# Redesigning a minibinder for a DUF4240 domain-containing protein

The target is a DUF4240 domain-containing protein from Pseudomonadota.

Target sequence: MPTAFELWKAELLIVGNIVQDDDSATPPDDAHRRFQRYCAMLDALTGTEGAQYALAIFQSVQAEHDYGAYQTANRAAWRFGESVYCGALLHELPRLIASLPDWAGDFLVGIASGAGTPNASTIACFNALLAAAPPAEQALITAFIAQQEDDGWFEHCPGMLGNP

Starting binder: MSERFPGETEEEQERRIEEFRAILRAMMGSPEINKKLRENAELIDALVEEYGPQSASDLSQDEYIFYKRLLRYRKKLRKQ

Modelled complex:
């Protein structure tokens, strides 16, 4: 018997694969229903459900163009707190860098935007978890952060992200 | 902090930033508007020109991420 979490996650992954503009096979009403269901499932989360839910939220980020859905996903993941958020993002960053680098970059922009504010502890939290990650993942993520910074995406906090 | 436009008072700057924030919030979560923005570099250029470059300190995290997302769309469209 699948658990309540397993059933919830299976549905989240299906509806989180947001229908893209060039999909000629999915009827528009079905695409709309999937989008609305995805956002409703995320909006129902309170952040008390357990860290596996935050991880599943990042795993549900599968599409290049989200039409606003992944902002809802990001808000839902933050409800779990910075430690859970950073851990879940870090776990999924290798996949996101490989397949959805703009989303990888934008979630990191969110962390970096806390520099010089009361949320600066989130940068320190992310950096500490990165330093504890396996060396190959550290190298991959650090190189990606450097590339994003070189492209100007972290202009308000130069050198802070990825440097424990 | 976003820079003031020439001749702009602090109060005028604050109103411009708040107006842009309201526009960002109205656009976030609308699939139709997201599609139009993603496909139209001139629309994104017009928004950035009218409201100026934005800084993280002026926006909420969600607003700032969406703003940066628009800049990514513009960059991709300009490469075409």
């Amino acid at each position: 018997m699948p658990t309540a979490f397993e059933l919830w996650k299976a549905e989240l992954l299906i509806v989180g694969n947001i229908v893209q503009d060039d999909d000629s096979a999915t009827p528009p009403d079905d695409a709309h229903r999937r989008f609305q269901r995805y956002c409703a499932m995320l909006d129902a989360l309170t952040g008390t459900e357990g860290a596996q839910y935050a991880l599943a939220i990042f795993q549900s980020v599968q599409a290049e163009h989200d039409y606003g859905a992944y902002q809802t996903a990001n808000r839902a993941a933050w409800r779990f707190g910075e430690s859970v958020y950073c851990g879940a993002l870090l776990h999924e960053l290798p996949r996101l860098i490989a397949s959805l680098p703009d989303w990888a970059g934008d979630f990191l922009v969110g962390i970096a935007s806390g520099a010089g504010t009361p949320n600066a502890s989130t940068i320190a939290c992310f950096n500490a978890l990165l330093a504890a990650a396996p060396p190959a993942e550290q190298a991959l993520i650090t190189a990606f952060i450097a590339q994003q910074e070189d492209d100007g995406w972290f202009e308000h906090c130069p050198g802070m992200l990825g440097n424990p | 902090m976003s820079e003031r436009f020439p001749g702009e008072t602090e109060e005028e700057q604050e109103r411009r930033i708040e107006e842009f924030r309201a526009i960002l919030r109205a656009m976030m979560g609308s699939p139709e508007i997201n599609k139009k923005l993603r496909e139209n570099a001139e629309l994104i250029d017009a928004l950035v020109e009218e409201y100026g470059p934005q800084s993280a300190s002026d926006l909420s995290q969600d607003e700032y991420i969406f703003y940066k997302r628009l800049l990514r769309y513009r960059k991709k469209l300009r490469k075409q």

All structures and binding outcomes here are computed rather than measured.

## Step 1: N34→W + D62→N + R72→Y

In the starting binder, the first reference, N34 rests on target Y67, D62 pairs with target R75, and R72 forms salt bridges with target D102 and D106. Together, the changes are expected to lower affinity sharply. No reliable bound structure emerges, so new contacts cannot be read. Removing charges that complement the target is a plausible cause.

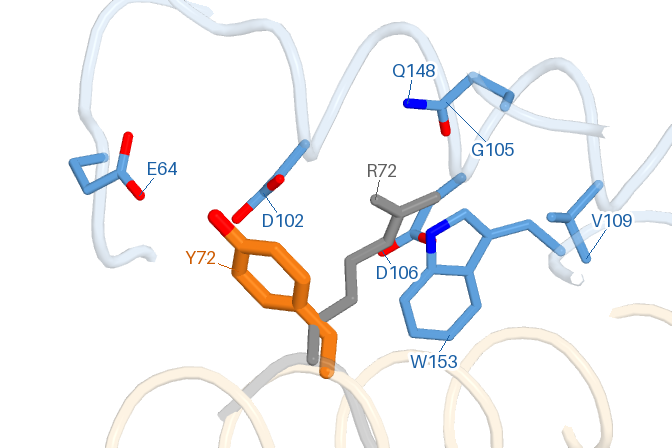
R72→Y overlaid on the reference pose near target D102, D106 and W153, with the old side chain gray, the new one orange and target residues blue. Each close-up shows one of several predicted models, with close polar atoms joined by dashes; the text counts only contacts that most of the models share.

## Step 2: Q54→R + Q61→A

The binder's loop residue Q54 grazes target H156, while Q61, in helix 4, hydrogen-bonds to target N74, W78 and the G110 backbone. Following these changes, predicted binding is weaker. R54 finds no steady partner, and A61 only touches G110. Alanine's side chain cannot hydrogen-bond, which probably contributes.

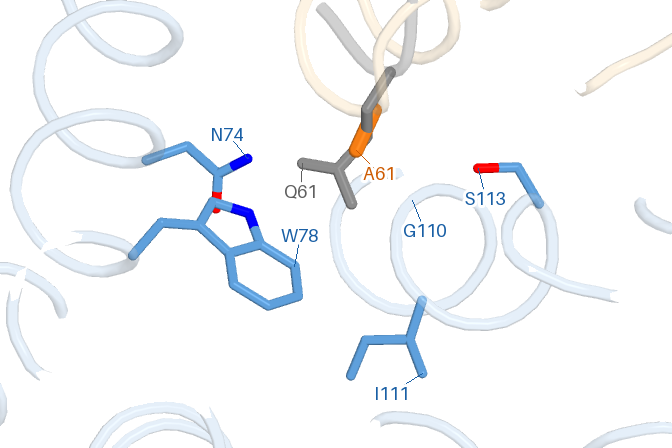
Q61→A beside target N74, W78 and G110.

## Step 3: E39→Q + S55→T + D62→E

Binder E39 lies near the like-charged target D21, S55 brushes target H156, and D62 pairs with target R75. The modeled changes appear to leave binding essentially unaffected. Q39 removes the like charge without evident benefit, and T55 makes no lasting contact. E62 keeps the salt bridge, suggesting that either acid serves.

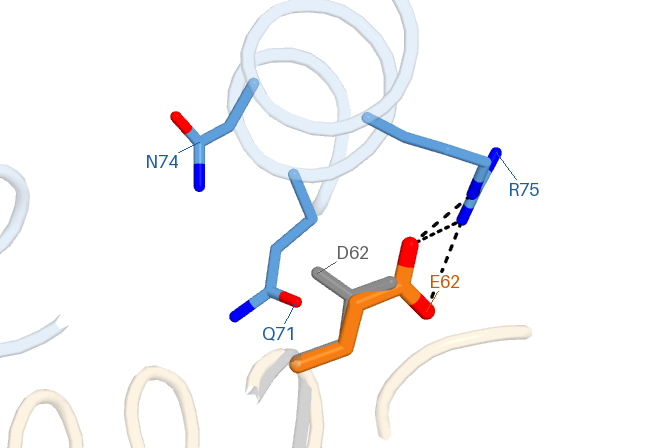
D62→E near target Q71, N74 and R75.

## Step 4: N34→H

N34, in the binder's helix 2, lies against target Y67. For histidine here, the predicted verdict is favorable, and the variant becomes the reference. H34 contacts both Y67 and G68 of the target, and binder R38 also settles against Y67. The flat ring probably covers this loop better than the smaller amide.

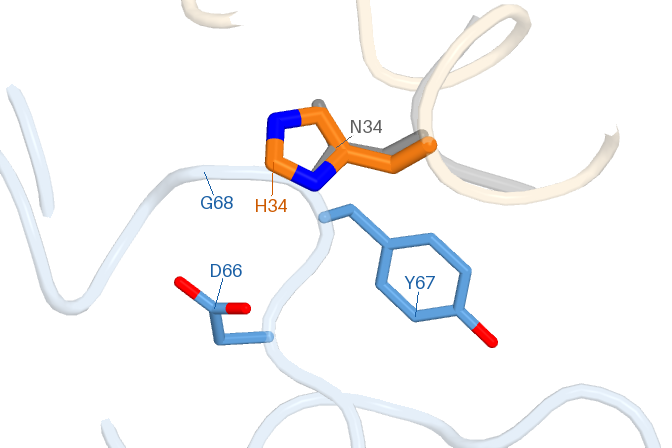
N34→H beside target D66, Y67 and G68.

## Step 5: K68→R

K68, in the binder's helix 4, lies along target V109 and W153 and pairs with E155. If arginine is introduced, the prediction is impairment. R68 keeps W153 and E155 and hydrogen-bonds to the target's G152 backbone, but leaves V109, while binder R38 and A56 lose contacts. The bulkier tip may disturb the surrounding fit despite preserving charge.

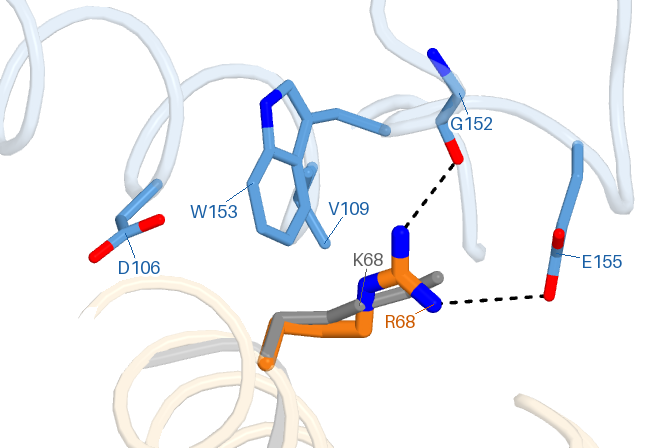
K68→R near target V109, G152, W153 and E155.

## Step 6: D62→N + I65→N + K75→R

Binder D62 pairs with target R75, I65 covers target G110, and K75 skims target D151 and W153. For this variant, predicted binding deteriorates greatly. Binder R75 gains a salt bridge to D151 and N65 hydrogen-bonds to the G110 backbone, but N62 loses its ionic pairing. The new bonds probably cannot repay the loss of an acid and a hydrophobic side chain.

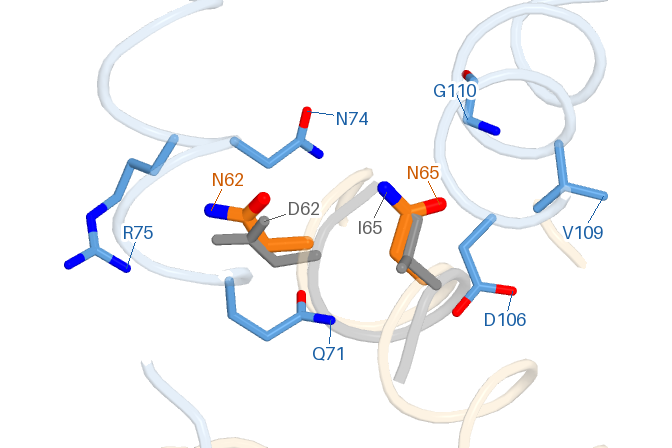
I65→N and D62→N near target Q71, R75 and G110.

## Step 7: H34→Q + A56→P

Binder H34 contacts target Y67 and G68, and A56, in a loop, touches target S113 and H156. These changes are expected to leave affinity about intact, so H34 and A56 stay. Q34 keeps Y67 and hydrogen-bonds to the G68 backbone, while P56 retains alanine's partners. Binder Y64 loses H156 as the loop gains contact there, possibly an even trade.

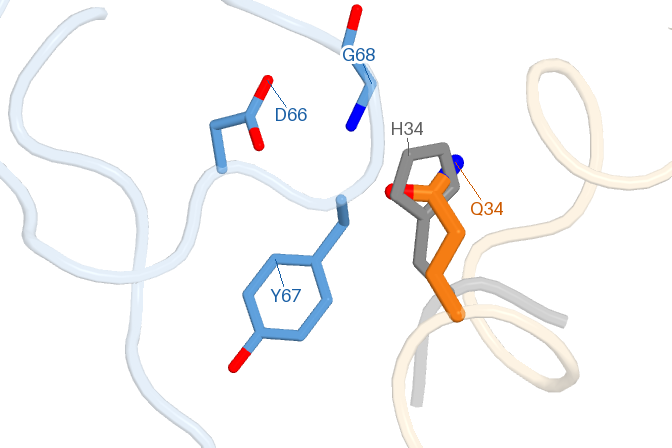
H34→Q beside target Y67 and G68.

## Step 8: K35→D + Y64→F

Binder K35 lightly touches target D21 and Y67. Binder Y64 rests on target V109, S113 and H156, hydrogen-bonding to the histidine. Following the changes, the binder is predicted to bind more weakly. F64 keeps the packing without the hydrogen bond, D35 puts negative charge near D21, and binder K68 loses its pairing with target E155. Repulsion is a plausible contributor, though it is not isolated.

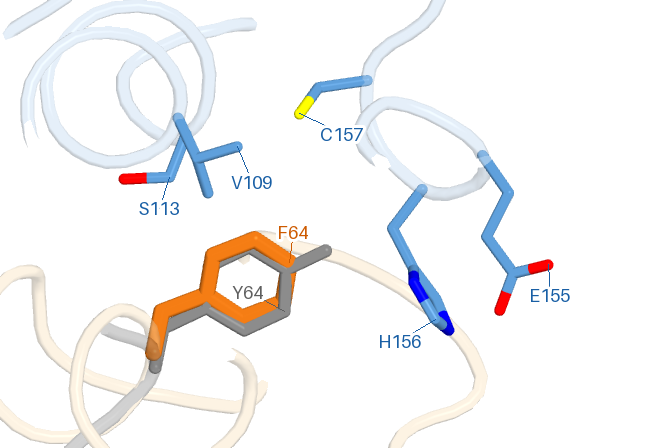
Y64→F near target V109, S113 and H156.

## Step 9: Q54→M + A56→P + D62→E

Binder Q54 has no steady partner, A56 touches target S113 and H156, and D62 pairs with target R75. The modeled combination appears to enhance binding and becomes the reference. M54 grazes H156, P56 and E62 keep those partners, and binder M28 reaches target Q71, although binder Y64 loses H156. Proline may stiffen the loop, but both A56→P and D62→E appeared in neutral variants, so no single change earns the credit.

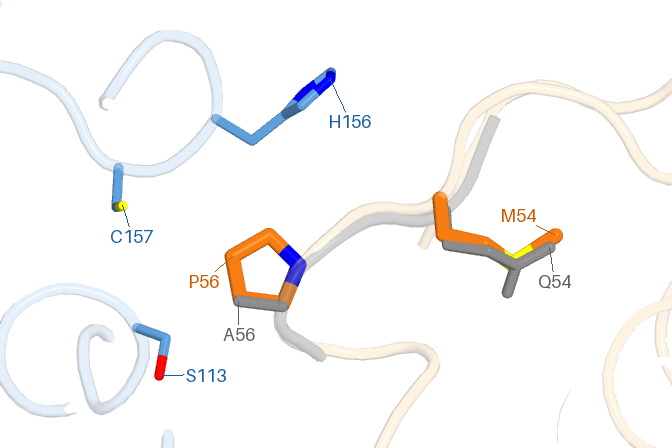
A56→P and Q54→M near target S113 and H156.

## Step 10: I65→L + F66→Y + K68→R

In the binder's helix 4, I65 sits on target D106 and G110, F66 brushes target Q71, and K68 lies along target V109 and W153. The predicted verdict is strongly unfavorable. R68 adds a salt bridge to D106 and Y66 stays peripheral, but L65 trades G110 for target Q71 and N74. Binder Q61 also loses G110. Glycine allows close approach, and leucine's branching may suit that surface poorly, though K68→R is already unfavorable alone.

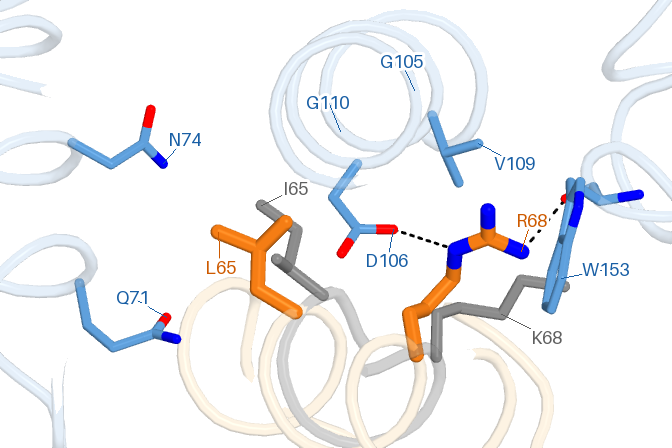
K68→R and I65→L near target D106, G110 and W153.

## Step 11: G29→P

G29, in the binder's helix 1, makes no stable target contact. If proline is introduced, the prediction is essentially no change, and glycine stays. P29 also lacks a partner, which probably explains the tolerance.

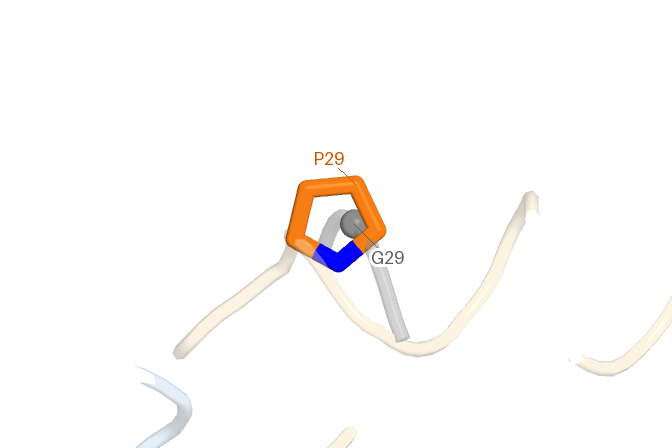
G29→P, with no target residue close enough to show.

## Step 12: E39→L + K68→Q + R72→W

Binder E39 sits near target D21, K68 lies on target V109 and W153, and R72 pairs with target D102 and D106. For this variant, predicted binding deteriorates severely. The binder shifts, and its P56 leaves target S113 and H156. L39 has no steady partner, and Q68 instead hydrogen-bonds to S113. W72 contacts target D102, W103, D106 and W153 but cannot form salt bridges. As step 1 also suggests, aromatic bulk seems a poor substitute for charge at this acidic patch.

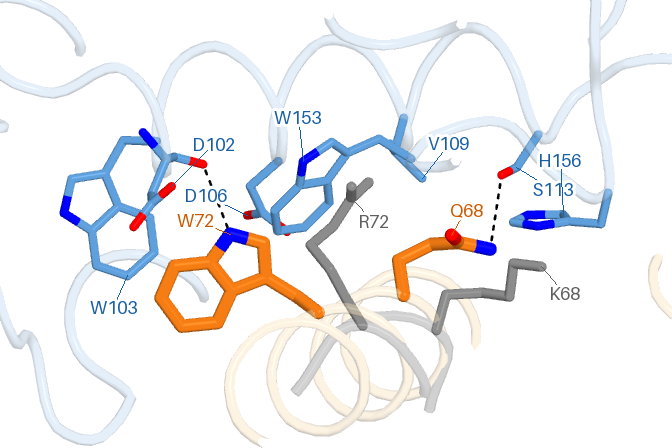
R72→W and K68→Q near target D102, D106 and W153, with the old binder overlaid on the new pose.

## Step 13: K36→E + S55→V

K36, in the binder's helix 2, has no steady target partner, while S55 touches target H156. The pair of changes is expected to raise affinity and is carried forward as the reference. E36 remains unengaged and V55 keeps H156, while binder K76 loses a salt bridge to target E64. Valine may offer the histidine ring a better nonpolar surface, but the contacts do not explain the gain.

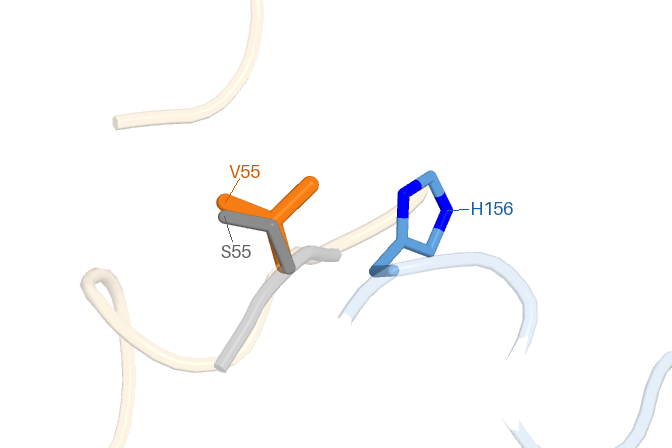
S55→V beside target H156.

## Step 14: M28→L + H34→Y + E62→Y

Binder M28 touches target Q71, H34 covers target Y67 and G68, and E62 pairs with target R75. Following these changes, predicted binding is much weaker. L28 and Y34 keep their partners, and Y34 adds a hydrogen bond to target D66. Y62 lies against target R75 and W78 without a salt bridge. That loss is the likeliest cause, since every variant lacking an acid here fares badly, albeit alongside other changes.

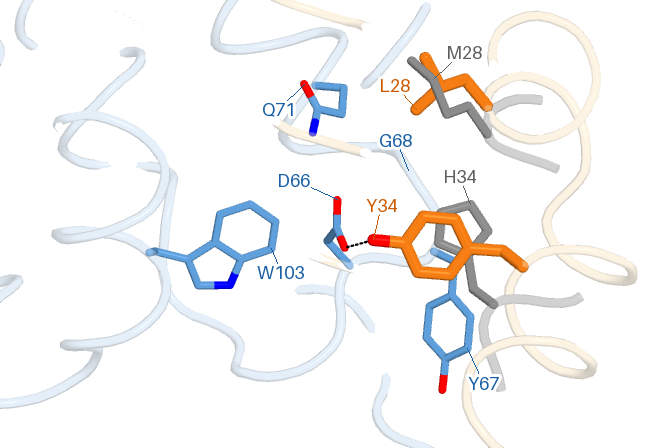
H34→Y and M28→L near target D66, Y67, G68 and Q71.

## Step 15: Q61→E

Binder Q61 hydrogen-bonds to target W78 and the G110 backbone. Modeled glutamate appears to leave binding about the same, so glutamine stays. E61 hydrogen-bonds to target N74 and W78 and still touches G110. Read with step 2, this suggests that polar reach matters more than charge here.

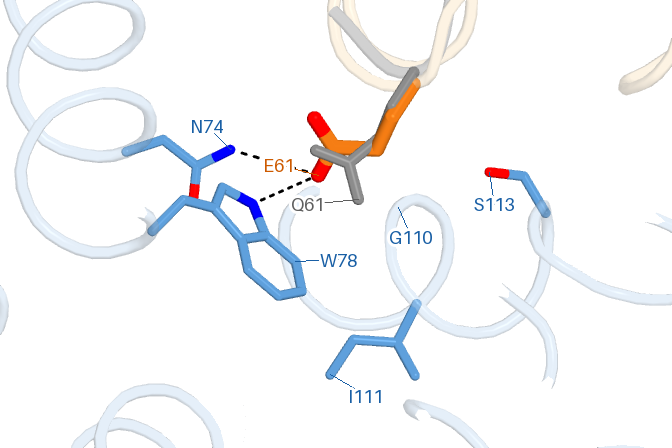
Q61→E near target N74, W78 and G110.

## Step 16: R38→Q + I65→V + K68→R

Binder R38 pairs with target D21 and hydrogen-bonds to target H65. Binder I65 sits on target D106 and G110, and K68 on target V109 and W153. The predicted verdict is unfavorable. Q38 keeps H65 but gives up D21, which binder K35 takes over. V65 trades G110 for V109, and R68 reaches target E155 but no longer lies against the W153 side chain. Looser packing may contribute, though K68→R alone could account for the decline.

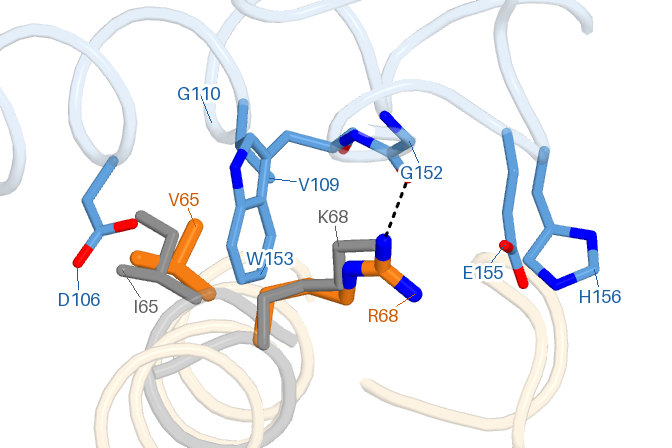
K68→R and I65→V near target V109, G110, W153 and E155.

## Step 17: S30→N

S30, in a binder loop, has no persistent target contact. If asparagine is introduced, the prediction is essentially no change, and serine stays. N30 is equally unengaged, so the swap probably goes unnoticed at the interface.

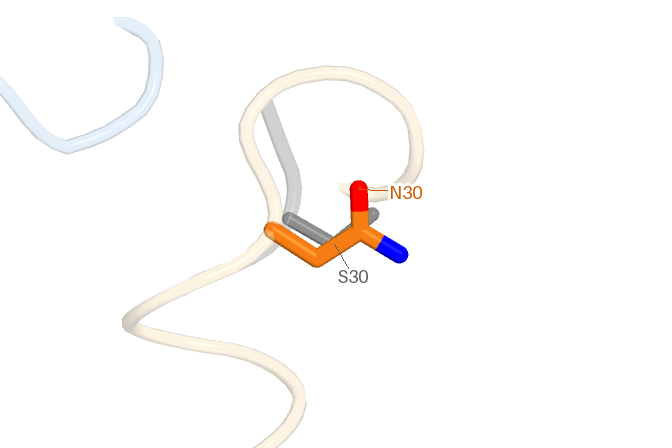
S30→N, with no target residue near enough to draw.

## The resulting design

The best design comes from step 13 and carries N34→H + K36→E + Q54→M + S55→V + A56→P + D62→E. It is predicted to bind far better than the start, with a confidently modeled interface.

Final binder: MSERFPGETEEEQERRIEEFRAILRAMMGSPEIHKELRENAELIDALVEEYGPMVPSDLSQEEYIFYKRLLRYRKKLRKQ

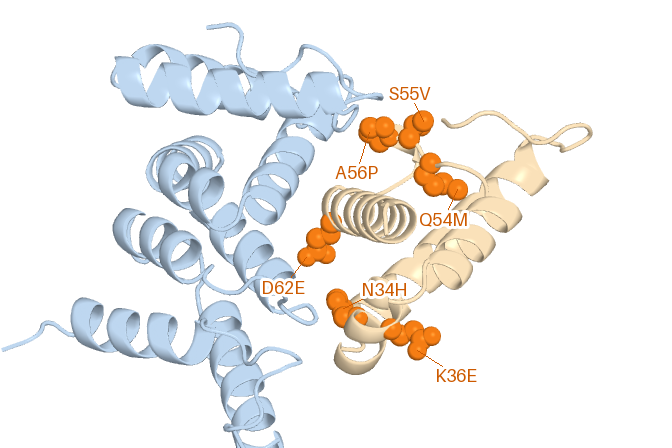
The final complex, with the target pale blue, the binder pale orange and side chains that differ from the start as orange spheres.

## What the target wants from a binder

The predictions favor a binder whose helix 4 carries the interface with matched charges: an acid at 62 for target R75, and R69, R72 and K76 facing target D102 and D106. They also favor glutamine or glutamate at 61 for target W78, isoleucine at 65 over target G110, and lysine at 68 along target V109 and W153.

In helix 2, histidine at 34 suits target Y67 and G68, with glutamine apparently tolerated, while R38 complements target D21. The best design offers nonpolar V55 and P56 to target H156, though their individual contributions are unresolved.

The predictions argue against arginine at binder position 68 and, less directly because changes came in groups, against a neutral residue at 62, aromatics at 72, alanine at 61, an acid at 35 and replacing I65. New hydrogen bonds or salt bridges do not rescue the variants that disturb these positions.